Edits to a minibinder against a Flavobacterium LVIVD repeat protein

The target was an LVIVD repeat-containing protein from Flavobacterium, or possibly one domain of it.

Target sequence: MKKTVLLLLGSILFVSCWPTTDPNDFPRQEYQPVIITRSALETSIVFQNTQPIVKSGKIYIKGDLMFINDVNKGFHVYDYANPSKPERLYFIKAPGATDLAIKGNTLYINQAVDLVTATFDPTTKIFKVTNRNKNVFPQKQAPNGTFGYTKDNEIIIDWNLKK

Starting binder, 92 residues: MSLEELLKRAFAEAFGVDIEEVVERHKAVEEKINRGEFGPEDLPFFLKFFRAMAEVMEEADELSEEERRRLEELYDEVNEEYQPEFVKLLDQ

Predicted complex (target, then binder):
Amino acid sequence: MKKTVLLLLGSILFVSCWPTTDPNDFPRQEYQPVIITRSALETSIVFQNTQPIVKSGKIYIKGDLMFINDVNKGFHVYDYANPSKPERLYFIKAPGATDLAIKGNTLYINQAVDLVTATFDPTTKIFKVTNRNKNVFPQKQAPNGTFGYTKDNEIIIDWNLKK
Amino acid sequence: MSLEELLKRAFAEAFGVDIEEVVERHKAVEEKINRGEFGPEDLPFFLKFFRAMAEVMEEADELSEEERRRLEELYDEVNEEYQPEFVKLLDQ
């Protein structure tokens, strides 16, 4: 933490090699996949009332909006217009989603193996799914690198640690 | 424009002070984090920090492919290091 923070502002003046996590340092724990059908995946993206953050992921900002990924669950949306008092707006349920890209009023969501496109209405602050490019990303691997077996209509959206 | 110039401009703009003062404020917050003394009063620093990063990300198309890759790695590191503390303060 301390070194990374110093390196960040140090990079404003001079950029050097960043420390990285050793990719061969996987935990030796067992995982089981969370699987849904393709039809469930394709109807799974919905708006919900605000909810607590469970496993926070990356933060994305566009204009006065802040999106916080909840890993493999969706995105929390905040009104960021007052940076001293961000306000929760809603949650976007998106099983298997880990990343978001924003260009203008268009959102691109990596939902499991699919790329989902949505448009955002800046007046209502609500998005609407407009397209789905199926099977463009590889199947999710467990954190320890394990591959899951799935039938033709099955999609891995998450991996849970076995007890 | 270079990644360094974008970063300096975005951070100075987000904080409303020159880059040397941003660095001083960053050190002060880092010391508070190391002592476990950060709290809700530190929320504006984190929000301005993420706003500056978002501004640089919006202008990433002006960077070389190599500089964009470095920026994405930097953004991932910032999220990994600051996001847990920020979320904790945000949810108070």

The site on the target included a hydrophobic patch of strand and loop residues, among them Ile59, Ile61, Met66 and Tyr80. Around it lay the charged Lys58, Lys62, Asp64 and Lys103 and a largely nonpolar N-terminal helix. The binder met the patch with its third and fourth helices. No binding measurements entered this account; every structure and effect was predicted.

Step 1. Changing binder arginine 51 to methionine and glutamate 58 to alanine gave a predicted loss. In helix 3, Arg51 had rested against target Tyr80, while Glu58 grazed target Lys62. The variant could not be placed reliably, and the cost of removing either charge was not isolated. The starting design was kept.

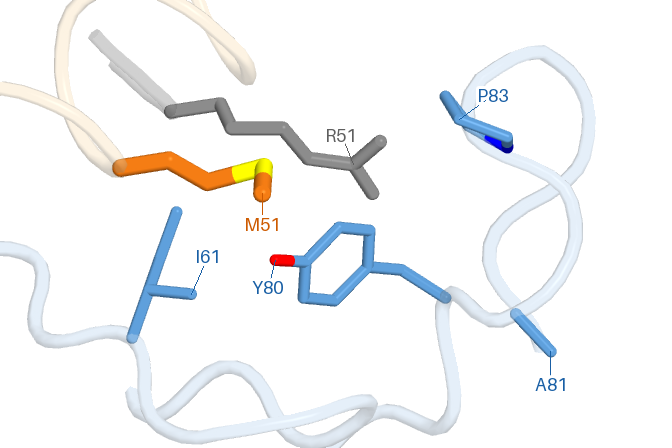
Arginine 51 (gray, old) to methionine (orange, new), with target Ile61, Tyr80, Ala81 and Pro83 in blue. Here and below, any dashes link polar atoms that lie close in one sampled model; the discussion ignores those that don't recur across predictions.

Step 2. Glutamate 30 to isoleucine with leucine 90 to glycine was predicted to be deleterious. Glu30 in helix 2 had touched target Val5 and Leu6, and Leu90 in helix 4 had covered target Met66, Tyr78 and Pro86. Glycine may have removed packing and loosened the helix, but no dependable pose emerged to show this.

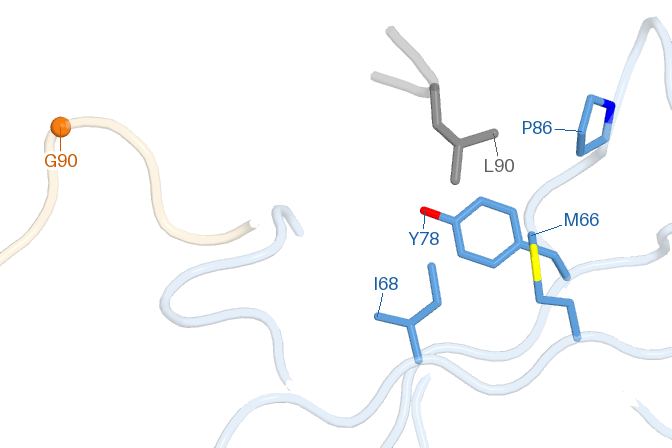
Leucine 90 to glycine, overlaid on the earlier pose, with target Met66, Ile68, Tyr78 and Pro86.

Step 3. Leucine 7 to glutamate, in helix 1, was predicted to be neutral. The leucine had only brushed target Ile12; in a shifted pose, the glutamate lay against target Leu9. The position seemed tolerant, and the edit was not kept.

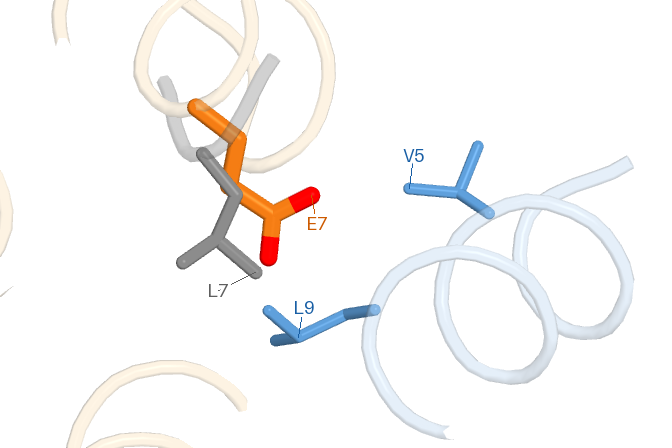
Leucine 7 to glutamate, overlaid on the new pose, with target Val5 and Leu9.

Step 4. Glutamate 73 to aspartate left predicted binding essentially unchanged. Neither side chain made lasting contact from this helix 4 position, which probably explained the indifference, although binder Leu74 now reached target Ile12. The starting design stood.

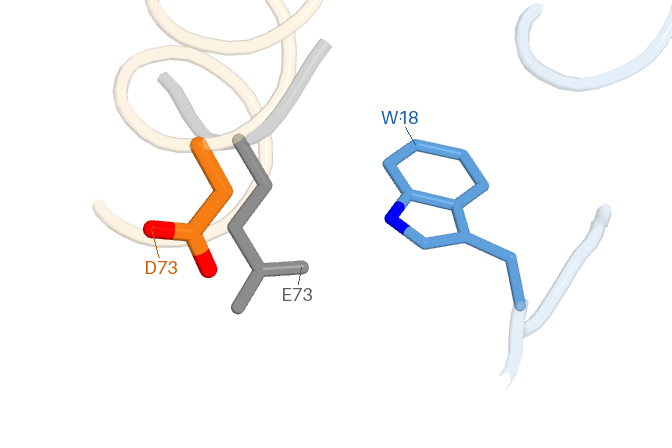
Glutamate 73 to aspartate, with target Trp18.

Step 5. Lysine 8 to leucine and alanine 54 to lysine produced a large predicted loss. Lys8 in helix 1 had leaned on target Ile12, and Ala54 in helix 3 on target Ile61. A long, charged side chain may have fitted poorly against Ile61, but the pose was uncertain and neither edit was tested alone.

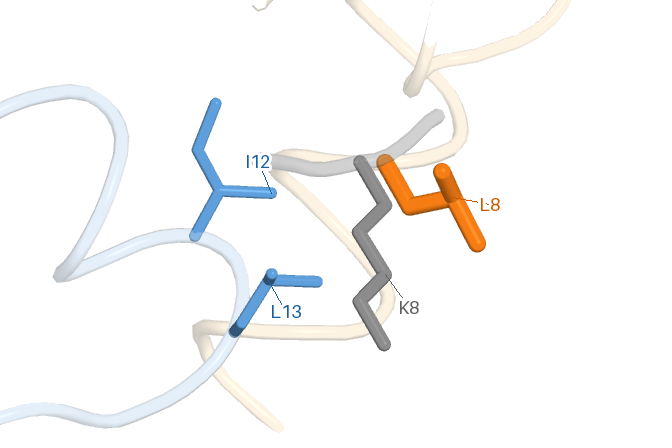
Lysine 8 to leucine, overlaid on the earlier pose, with target Ile12 and Leu13.

Step 6. With phenylalanine 86 changed to valine, the binder was predicted to bind much more tightly. Phe86 in helix 4 had contacted target Ile59 and Met66, whereas valine kept only Ile59. The pose shifted, bringing binder Phe46 onto target Ile59 and Met66 and binder Val87 onto target Ile68, while some contacts lapsed, including binder Phe50 with target Ile59. The smaller side chain plausibly let the helices settle better over the patch. This became the best design so far.

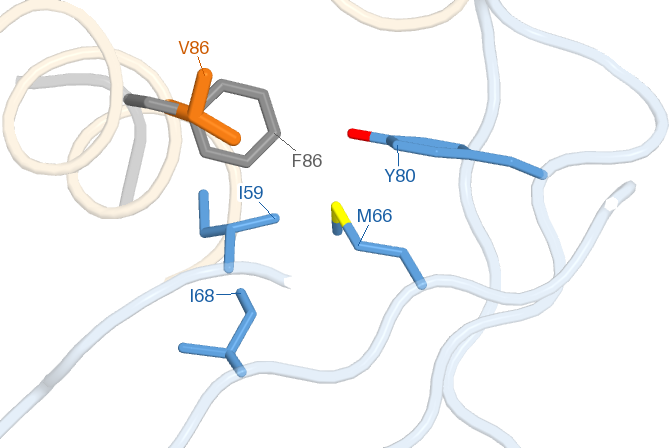
Phenylalanine 86 to valine, with target Ile59, Met66, Ile68 and Tyr80.

Step 7. Proline 44 to tyrosine plus asparagine 79 to tryptophan was predicted to weaken binding. Tyr44 in helix 3 kept the proline's contact with target Pro83 and added Ser84. Asn79 in helix 4 had hydrogen-bonded to the target backbone at Ile59; tryptophan bonded at Gly57 instead and spread over target Lys58, Ile59 and Ile68. Binder Arg51 lost its bond to target Gly63. The broader packing apparently did not repay what it displaced.

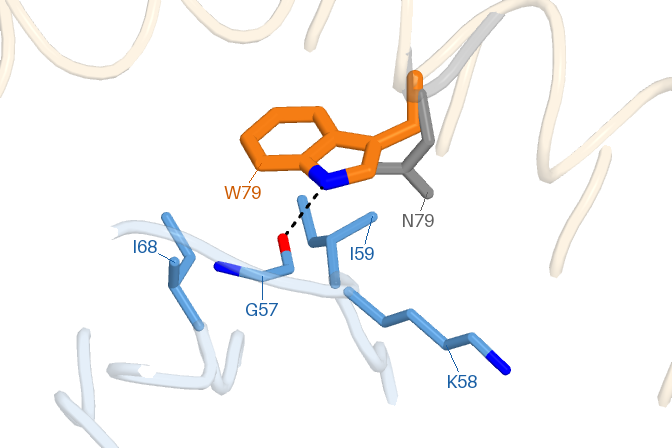
Asparagine 79 to tryptophan, overlaid on the new pose, with target Gly57, Lys58, Ile59 and Ile68.

Step 8. Leucine 47 to threonine and glutamine 83 to histidine were together predicted to be neutral. Thr47 in helix 3 still touched target Tyr80 and Pro83 and added a hydrogen bond to Tyr80. His83 in helix 4 bonded to target Ser56, as glutamine had, but moved its backbone bond from Gly57 to Ser56. Binder Arg51 lost its salt bridge to target Asp64. The changes may have cancelled, and neither edit was kept.

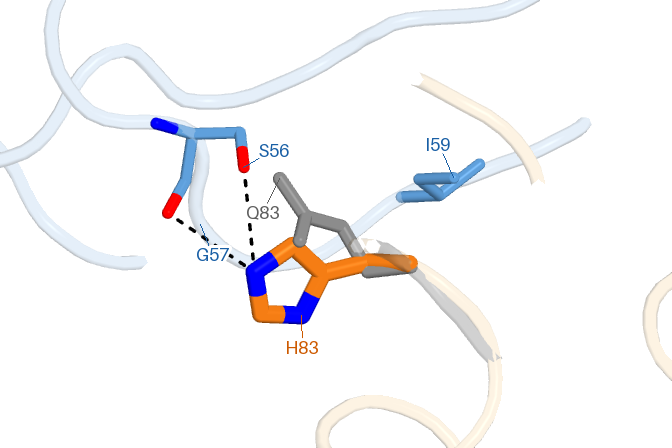
Glutamine 83 to histidine, overlaid on the new pose, with target Ser56, Gly57 and Ile59.

Step 9. Phenylalanine 46 to methionine and arginine 51 to lysine, both in helix 3, brought a large predicted loss. Methionine gave up the ring's hold on target Ile59 and Met66. Arginine had bonded to the target Gly63 backbone and paired with Asp64, whereas lysine merely skimmed target Ile61 and Tyr80. Binder Glu58 also lost contacts. Preserving hydrophobicity and charge seemed insufficient without the shape of the ring, the guanidinium group or both.

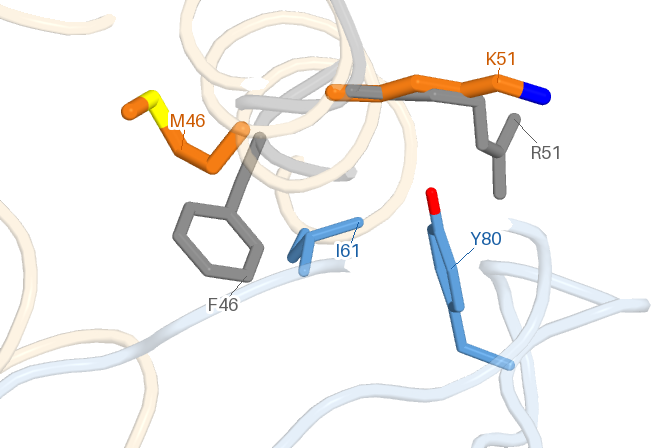
Arginine 51 to lysine and phenylalanine 46 to methionine, overlaid on the new pose, with target Ile61 and Tyr80.

Step 10. Alanine 54 to serine with tyrosine 75 to phenylalanine yielded a predicted gain. Alanine had scarcely reached target Ile61, but the small serine hydroxyl bonded to its backbone. Phe75 in helix 4 stayed against target Tyr60 while losing the tyrosine's bond to the target Ile59 backbone. Binder Phe46 and Leu47 both gained contact with target Ile61. The new bond and packing may have outweighed the lost bond, though neither edit could be credited separately. Both entered the best design so far.

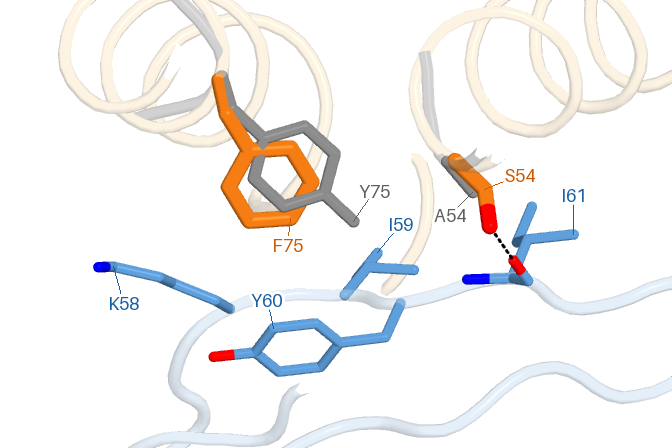
Tyrosine 75 to phenylalanine and alanine 54 to serine, overlaid on the new pose, with target Lys58, Ile59, Tyr60 and Ile61.

Step 11. After asparagine 79 to alanine and glutamine 83 to threonine, the design was predicted to bind far more weakly. Alanine lost the asparagine's packing against target Lys58 and its bond to the Ile59 backbone. Threonine still touched target Ile59 but lacked the glutamine's bonds to Ser56 and Gly57. Either loss could have been responsible.

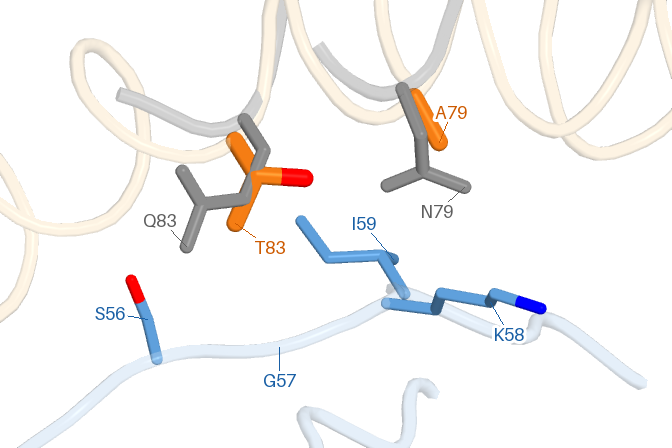
Glutamine 83 to threonine and asparagine 79 to alanine, with target Ser56, Gly57, Lys58 and Ile59.

Step 12. Asparagine 79 to alanine alone was predicted to be strongly deleterious. Its contacts with target Lys58 and Ile59 vanished again; binder Phe46 also left target Ile61 and Met66, and binder Leu47 left Ile61. This suggested that the amide's bond to the target strand helped position the surrounding hydrophobic interface. Asn79 stayed.

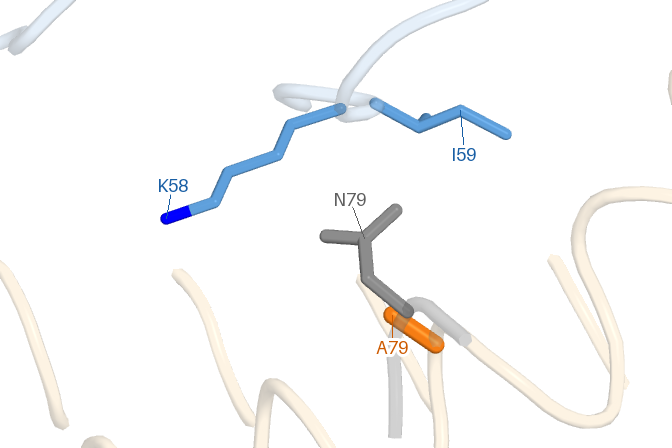
Asparagine 79 to alanine, with target Lys58 and Ile59.

Step 13. Glutamine 83 to threonine with aspartate 91 to glutamate made no appreciable difference to predicted binding. Threonine again forfeited the bonds to target Ser56 and Gly57. At the end of helix 4, where Asp91 had lacked a stable partner, glutamate reached target Ile53 and formed a salt bridge with Arg88. Either the glutamine's bonds mattered little or the longer acid compensated. Neither edit was retained.

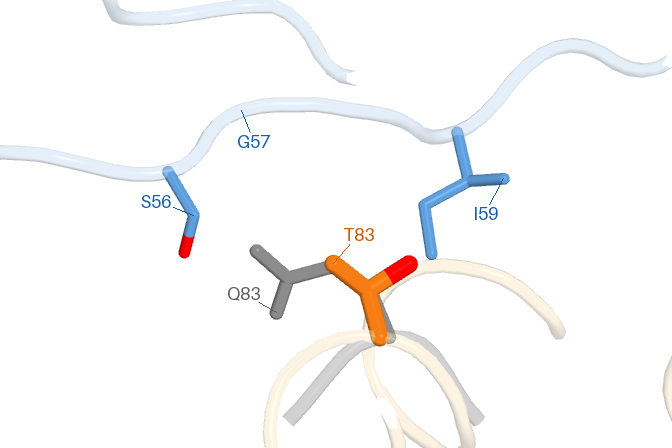
Glutamine 83 to threonine, with target Ser56, Gly57 and Ile59.

Step 14. Asparagine 79 to aspartate and valine 86 to glutamine led to a large predicted loss. Both original residues had engaged target Ile59, and no trustworthy pose was obtained afterward. Aspartate lacks the amide's hydrogen-bond donor, and glutamine put a polar group at a hydrophobic contact, so either could have done harm.

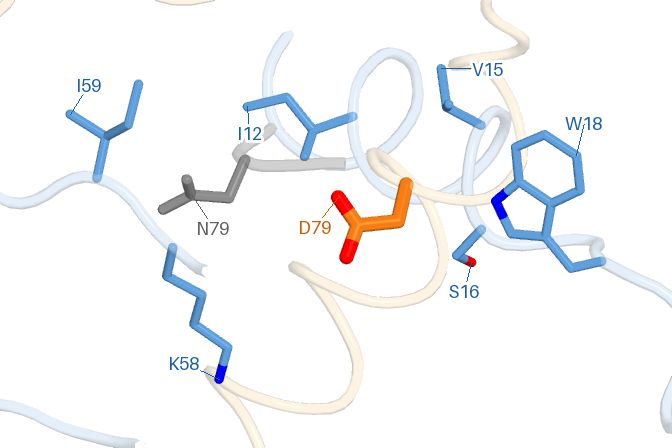
Asparagine 79 to aspartate, overlaid on the earlier pose, with target residues including Trp18, Lys58 and Ile59.

Step 15. A variant with phenylalanine 11 to lysine and phenylalanine 46 to threonine was predicted to bind more weakly. Position 11 in helix 1 had no persistent target contact before or after. Phe46 had spanned target Ile59, Ile61, Met66 and Tyr80, and threonine held none of them; binder Phe75 also left target Tyr60. Losing the ring at 46 was the likelier cause, consistent with step 9, although it was never isolated.

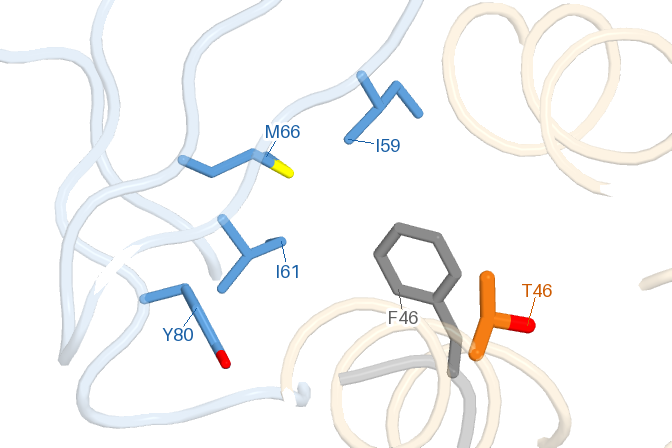
Phenylalanine 46 to threonine, with target Ile59, Ile61, Met66 and Tyr80.

Step 16. Leucine 7 to isoleucine and glutamate 77 to leucine were predicted to be neutral. Leu7 had lain against target Leu9, while isoleucine only grazed Val5. In helix 4, Glu77 had touched target Leu13 and hydrogen-bonded to Ser16; leucine met target Ile12 instead. These contacts with the target helix seemed exchangeable, and the edits were dropped.

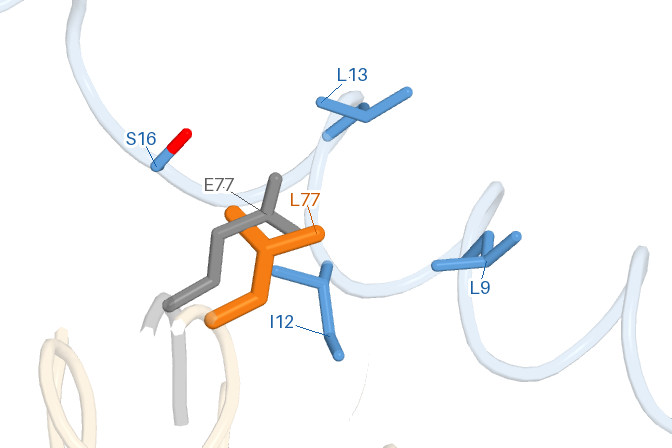
Glutamate 77 to leucine, with target Leu9, Ile12, Leu13 and Ser16.

The best design overall came from step 10 and carried phenylalanine 86 to valine, alanine 54 to serine and tyrosine 75 to phenylalanine. It was predicted to bind far more tightly than the start, with a confidently modelled interface.

Final sequence: MSLEELLKRAFAEAFGVDIEEVVERHKAVEEKINRGEFGPEDLPFFLKFFRAMSEVMEEADELSEEERRRLEELFDEVNEEYQPEVVKLLDQ

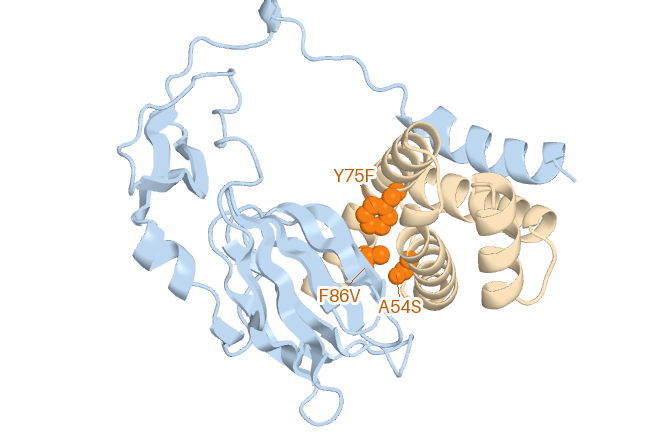
The final complex, with the target pale blue, the binder pale orange and side chains differing from the start as orange spheres.

The predictions favored a binder whose third and fourth helices covered target Ile59, Ile61, Met66 and Tyr80 while hydrogen-bonding to the nearby backbone. Single edits gave the clearest support to asparagine at binder position 79 and a compact hydrophobic residue, valine, at 86. Paired edits pointed to an aromatic ring at 46, arginine at 51 facing target Gly63 and Asp64, and serine at 54 together with phenylalanine at 75. Binder positions 7, 47, 73, 77, 83 and 91 accepted the changes in the neutral steps without predicted benefit. The predictions disfavored replacing the amide at 79 or keeping a bulky ring at 86. Less certainly, they also argued against glutamine at 86, lysine at 54, glycine at 90, and even conservative-looking replacements for Phe46 and Arg51.